User: How does a nanobody grip a surface where greasy side chains lie among amides and charges, covering the former without stranding the latter? My target is a DUF2203 domain-containing protein from a Chloroflexota bacterium.

Target: MPRRFSREEADALLPEIAPHLTQLRDLKHQNDETRSAVDDLQSTLKGNGHGLDVDMARLSRALQSTGAAINGLIERVTSLGVEVKDLELGLVDFRGERDGREIYLCWKLGEERVAFWHELNAGYASRQPLD

Starting nanobody: QVQLVESGGGLVQPGGSLRLSCAASRSFYLFEDMGWYRQAPGKERESVASHTSGGSTNYADSVKGRFTISRDNAKNTVYLQMNSLKPEDTAVYYCTTKGRFDGEVSWGQGTQVTVSS

Here is the predicted structure of the unmutated complex.
Amino acid sequence: MPRRFSREEADALLPEIAPHLTQLRDLKHQNDETRSAVDDLQSTLKGNGHGLDVDMARLSRALQSTGAAINGLIERVTSLGVEVKDLELGLVDFRGERDGREIYLCWKLGEERVAFWHELNAGYASRQPLD
Amino acid sequence: QVQLVESGGGLVQPGGSLRLSCAASRSFYLFEDMGWYRQAPGKERESVASHTSGGSTNYADSVKGRFTISRDNAKNTVYLQMNSLKPEDTAVYYCTTKGRFDGEVSWGQGTQVTVSS
Repeated sequence: MPRRFSREEADALLPEIAPHLTQLRDLKHQNDETRSAVDDLQSTLKGNGHGLDVDMARLSRALQSTGAAINGLIERVTSLGVEVKDLELGLVDFRGERDGREIYLCWKLGEERVAFWHELNAGYASRQPLD
Repeated sequence: QVQLVESGGGLVQPGGSLRLSCAASRSFYLFEDMGWYRQAPGKERESVASHTSGGSTNYADSVKGRFTISRDNAKNTVYLQMNSLKPEDTAVYYCTTKGRFDGEVSWGQGTQVTVSS
């Protein structure tokens, strides 16, 4: 069984995971920009071969570098038993229990504490207050 | 560095079924696409089935209606259910993933499927 969290256990992890999620959001923006630049360069490649190989190599290295950083941070968060759900929102779920059944405790960047939950088969849009 | 481990291959009679499994060493959140390719002796490797992170599935025409790809996110495992197997399905089947953020394509070691009487 995956690790189950009480509300208090999940809250205790927030100081550790929030900086990682903030960095993940920034890295995602960089990754998105680099992929957009690759797409633009590929559209242009049809007419000019010189110089474009160097530019493509640079962009490819940037994708690999930011991609590796993202992958590493996600693994750090998930190694704590936390499930990453959205990098833009900084959204995570913690497997918890409510009324004798499994649920997700739900938190995102900017929220002071874990205050919401939803069913295992639902998501952020359907989350409900814990109190 | 993702590791992909295929299983479920073997020898089966025509008309039979097999279920292939591919377990990934990392969370499925890290992958954009997951899928199955196959390569028969003397032929080029070809796509069989794919499953995107958004839930879309695609199949080669030669397997539509007979093969079903599915995934279990909790186990980081993708499956290929192969029904109504034909001798033409004999091949090494490979699991593949594409990294969501780094774009890297990874391949499993392959599992042999042999359809023969």

Advisor: It needs both packing and polar partners. No experiment backs the structures or binding outcomes here; all are predictions. Numbering is sequential along each chain, and residues are the nanobody's unless marked as the target's.

In the CDR1 loop, R26 forms a salt bridge with target E75, while Y29 and L30 lie against target I74. In CDR3, F101 rests on target I70 and L87, flanked by hydrogen bonds from R100 and D102. This is our first working design.

User: What do F101S, D102R and E104N do?

Advisor: Predicted binding is greatly reduced. Serine cannot fill the phenyl ring's space, and arginine reverses the charge where D102 hydrogen-bonds to target N71. E104 only grazes target Q64. The variant has no reliable pose, so these explanations are inferences from the old contacts.

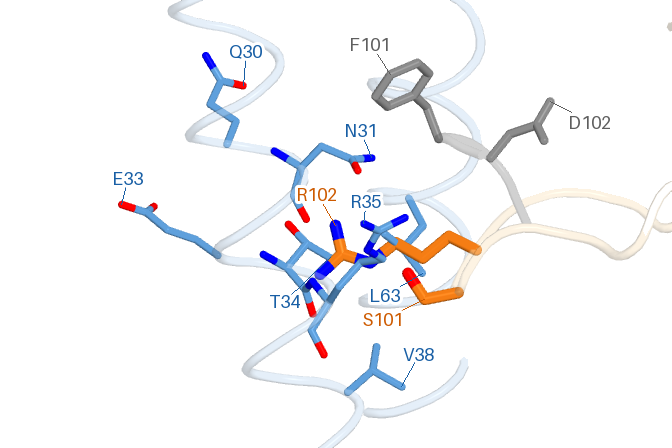
F101S and D102R are overlaid on the earlier pose near target N31, R35 and L63, with old side chains gray, new ones orange and target residues blue. Each close-up shows one of several predicted models, with close polar atoms joined by dashes; the text counts only contacts that most of the models share.

User: And L30V with F101E?

Advisor: The pair is predicted to destabilize the complex severely. Valine shortens the side chain touching target N71 and I74, and glutamate would bring charge against hydrophobic target I70 and L87. Either could hurt.

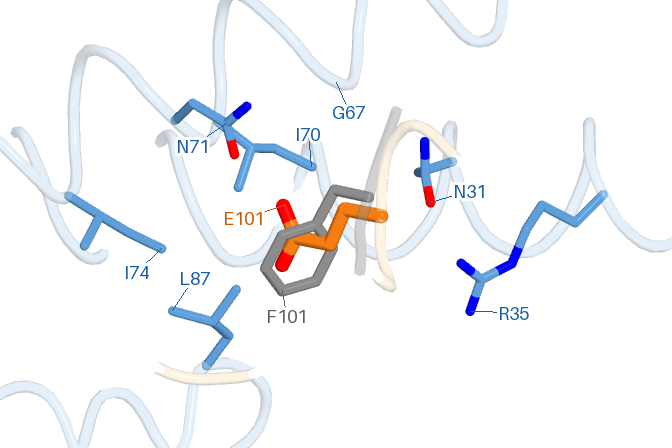
F101E is overlaid on the earlier pose near target I70 and L87.

User: What about D102S and V105T?

Advisor: Predicted affinity is lower. D102 sits against target G67 and bonds to target N71, which serine may be too short to reach. V105 has no lasting contact, but its mutation is not tested separately.

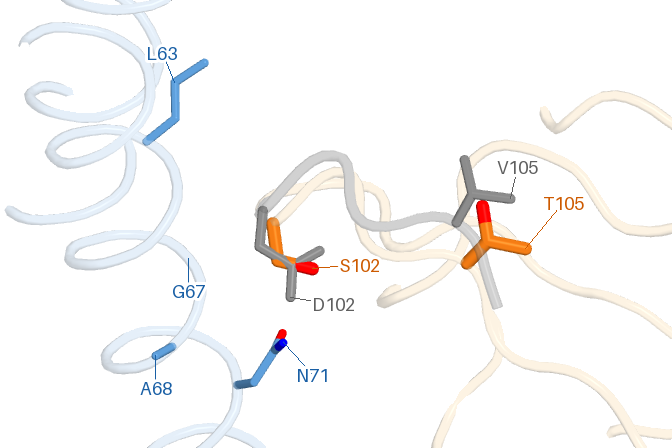
D102S and V105T appear with target G67 and N71.

User: How do R26I, E32L and F101V fare?

Advisor: This variant is much less likely to bind, by the model. Isoleucine cannot keep the salt bridge to target E75, and valine offers less packing surface than phenylalanine. E32 only brushes target R35, so its loss may matter less.

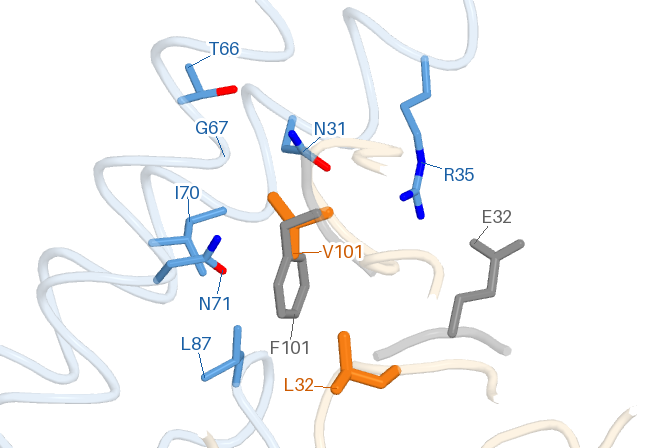
F101V and E32L are superimposed on the earlier pose beside target R35, I70 and L87.

User: What happens with Y29P and D102M?

Advisor: Predicted binding is reduced. Y29 covers target I74, V84 and L87 and hydrogen-bonds to the backbone of that leucine, roles proline is unlikely to fill. Methionine, in turn, is a poor hydrogen-bond partner for target N71.

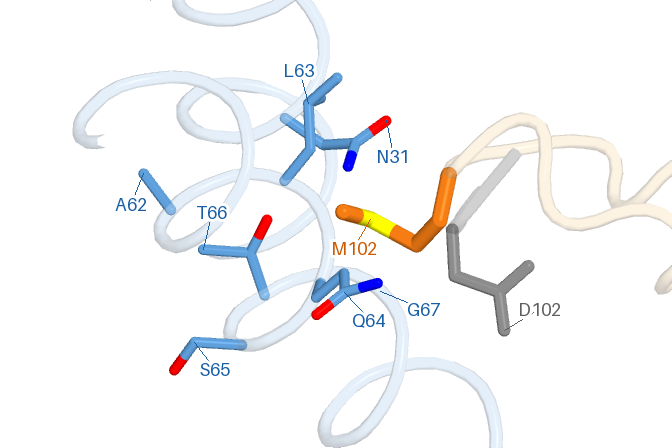
D102M is overlaid on the earlier pose near target L63, Q64 and G67.

User: And R26K with R100P?

Advisor: Predicted affinity is far lower. R100 bonds to target R35 through its backbone, which proline's ring could distort. Lysine keeps the positive charge that pairs with target E75, but no dependable pose shows whether it reaches.

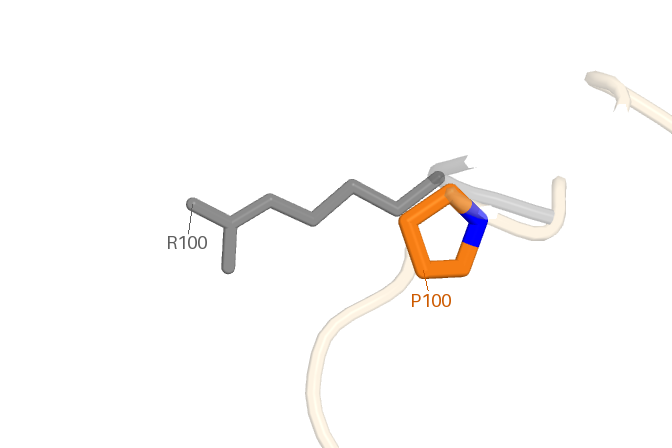
R100P is shown on the earlier pose.

User: What about R26K, L30I and E104N?

Advisor: Predicted binding is improved, and this becomes the working design. K26 loses the salt bridge and only skims target E75, I30 keeps the packing on target N71 and I74, and N104 gains a hydrogen bond to target Q64. That bond or isoleucine's shape may explain the gain. Since R26K is tolerated here, proline looks the likelier culprit in the previous variant.

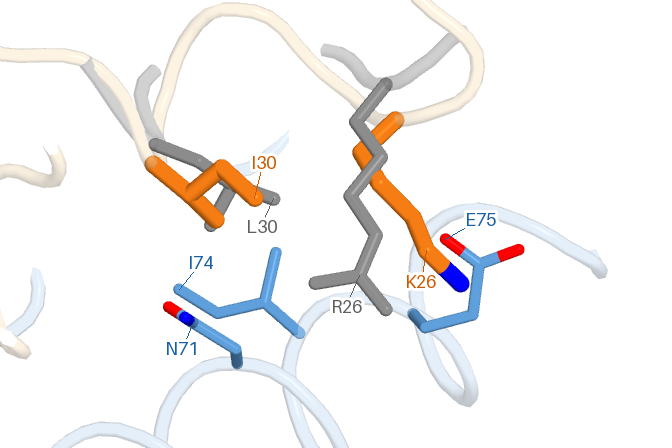
L30I and R26K appear with target N71, I74 and E75.

User: From there, what do Y29R, I30L and D102N do?

Advisor: They are predicted to destabilize the complex greatly. Arginine would put charge on the largely hydrophobic patch beneath Y29, which now also touches target K85. Asparagine could still bond to target N71, and leucine packs there in the starting design, so suspicion falls mainly on Y29R, without proof.

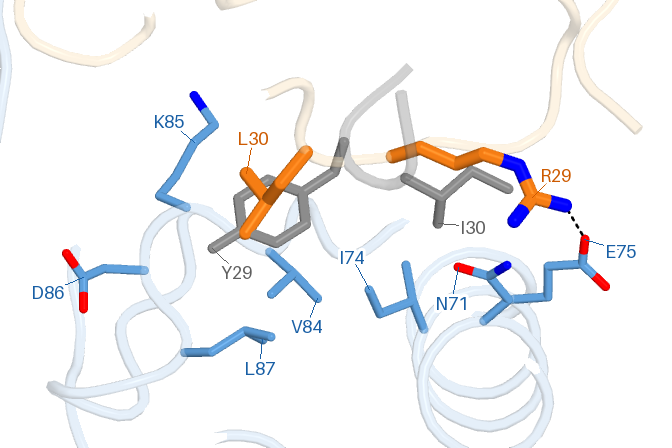
Y29R and I30L appear with target I74, V84, K85 and L87.

User: And Y29P with G103R?

Advisor: Predicted binding is sharply reduced. Proline again removes tyrosine's ring and hydroxyl. G103 makes no regular contact, but replacing a flexible glycine could reshape CDR3.

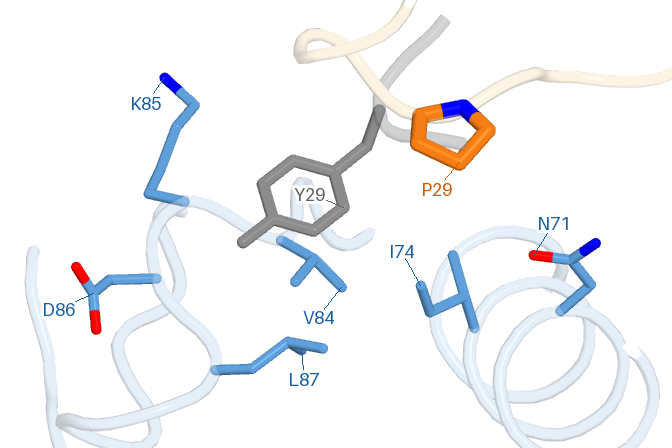
Y29P is overlaid on the earlier pose beside target I74, V84 and L87.

User: How about I30L, G54D and N104E?

Advisor: Predicted affinity is lower. The contacts do not explain why: L30 still meets target N71 and I74, E104 also bonds to target Q64, and position 54 has no persistent contact either way. The result fits a preference for I30, N104 or both, though G54D may contribute.

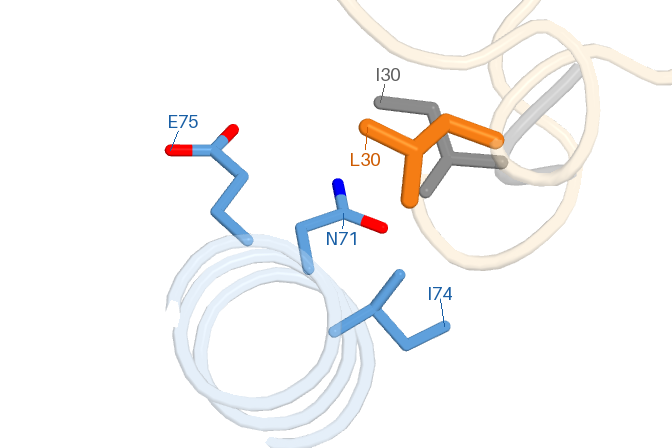
I30L appears with target N71, I74 and E75.

User: What do S27G and Y29K give?

Advisor: By the model, this variant is far less likely to bind. Lysine is probably a poor substitute for a flat ring against target I74, V84 and L87. S27 scarcely reaches target T78, but glycine might loosen CDR1.

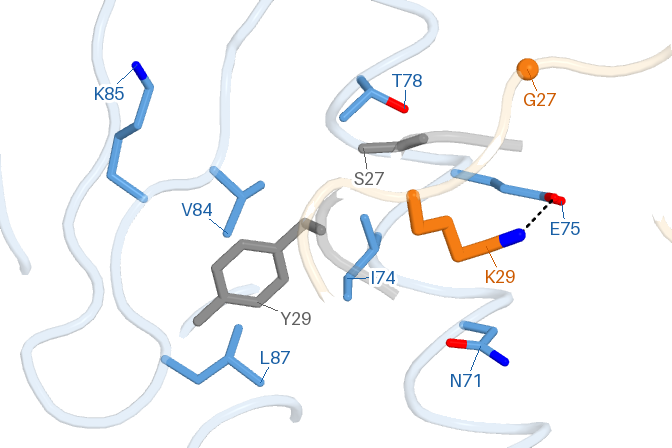
Y29K and S27G appear with target I74, T78, V84 and L87.

User: And Y29W, R100S and D102K?

Advisor: Predicted affinity is much lower. Tryptophan is aromatic but bulkier than tyrosine and lacks its hydroxyl, while lysine reverses the charge beside target N71. Serine could in principle keep the backbone bond to target R35. No trustworthy pose emerges, and the causes stay entangled.

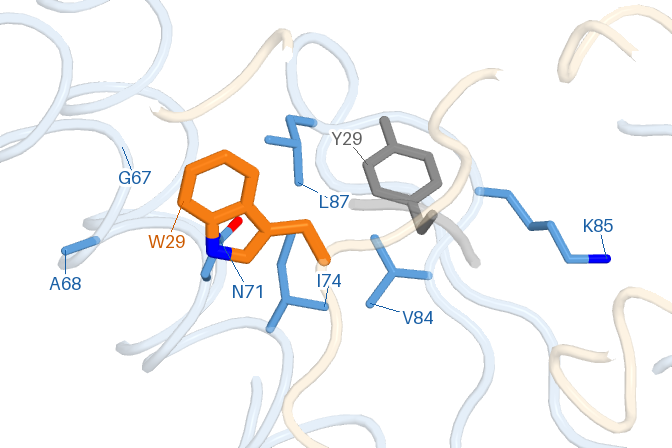
Y29W is superimposed on the earlier pose near target I74, V84 and L87.

User: What about S27E, G103S and N104R?

Advisor: These mutations are predicted to destabilize the complex strongly. Of the old residues, only N104 makes a clear contact, its bond to target Q64, so contacts explain little. Repulsion between E27 and target E75 is possible, as is loop strain from losing glycine.

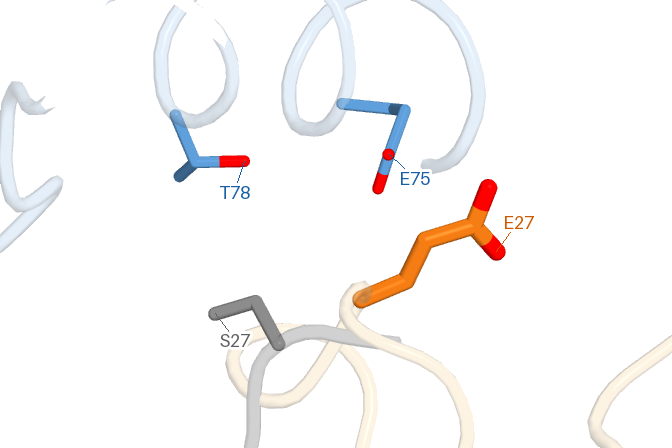
S27E is overlaid on the earlier pose beside target E75 and T78.

User: How do F101I and N104Q fare?

Advisor: Predicted binding is greatly reduced. F101 packs against target I70 and L87 while its backbone bonds to target N31 and R35. Isoleucine is hydrophobic too, but its shape may not support that arrangement. Glutamine's extra length could also disturb the bond to target Q64.

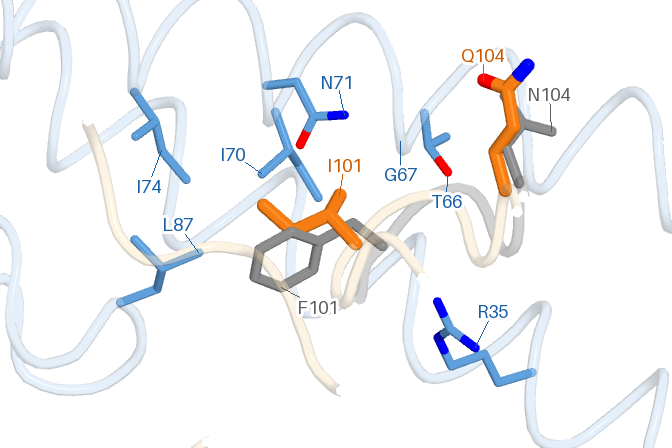
F101I and N104Q are overlaid on the earlier pose with target R35, I70 and L87.

User: And Y29F with F101W?

Advisor: Predicted affinity is far lower. The pose shifts: W101 touches target K28, N31, G67, I70 and L87, but F29 has no stable contact. I30 moves from target N71 and I74 to target K85, F31 settles on target I74 and V84, and N104 loses its bond to target Q64. The missing hydroxyl, the larger ring or both may drive the shift.

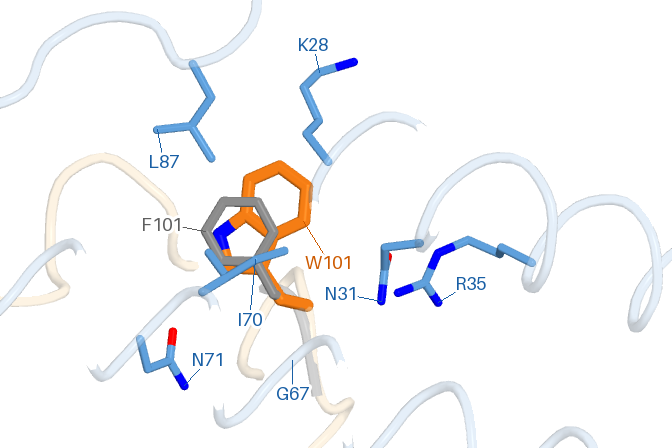
F101W appears with target K28, N31, I70 and L87.

User: What do K26R and D33S do?

Advisor: They are predicted to stabilize the complex, and both enter the working design. R26 regains its packing and salt bridge with target E75, plausibly because arginine's broad, charged tip reaches the carboxylate better. Position 33 has no steady contact before or after, though removing its charge could help indirectly.

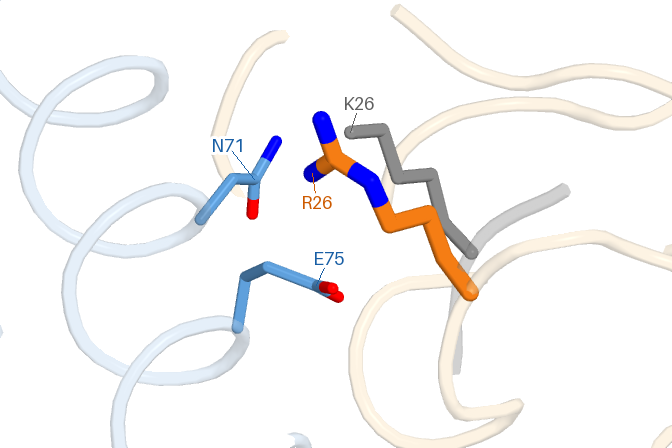
K26R appears with target N71 and E75.

User: Which design is best overall?

Advisor: This latest one, which differs from the start by L30I, D33S and E104N. Its predicted binding is greatly improved over the start, with moderate confidence in the modelled interface.

Final nanobody: QVQLVESGGGLVQPGGSLRLSCAASRSFYIFESMGWYRQAPGKERESVASHTSGGSTNYADSVKGRFTISRDNAKNTVYLQMNSLKPEDTAVYYCTTKGRFDGNVSWGQGTQVTVSS

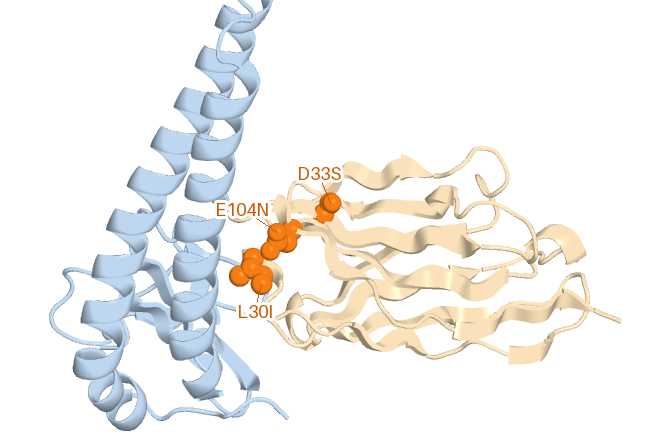
The final complex shows the target in pale blue and the nanobody in pale orange, with side chains that differ from the start as orange spheres.

User: So what does this target want from a binder?

Advisor: The predictions favor two particular aromatics: tyrosine at 29, covering target I74, V84 and L87 and bonding to the target backbone, and phenylalanine at 101, against target I70 and L87. Around them, they favor isoleucine at 30 on target N71 and I74, arginine at 26 for target E75, and aspartate at 102 for target N71. S33 and N104 accompany gains, though neither is a main contact in the final model.

Every variant combines mutations, so individual preferences remain inferences. The predictions argue against replacing Y29, F101 or D102, even with similar residues, against proline at 29 or 100, and against giving up glycine at 103.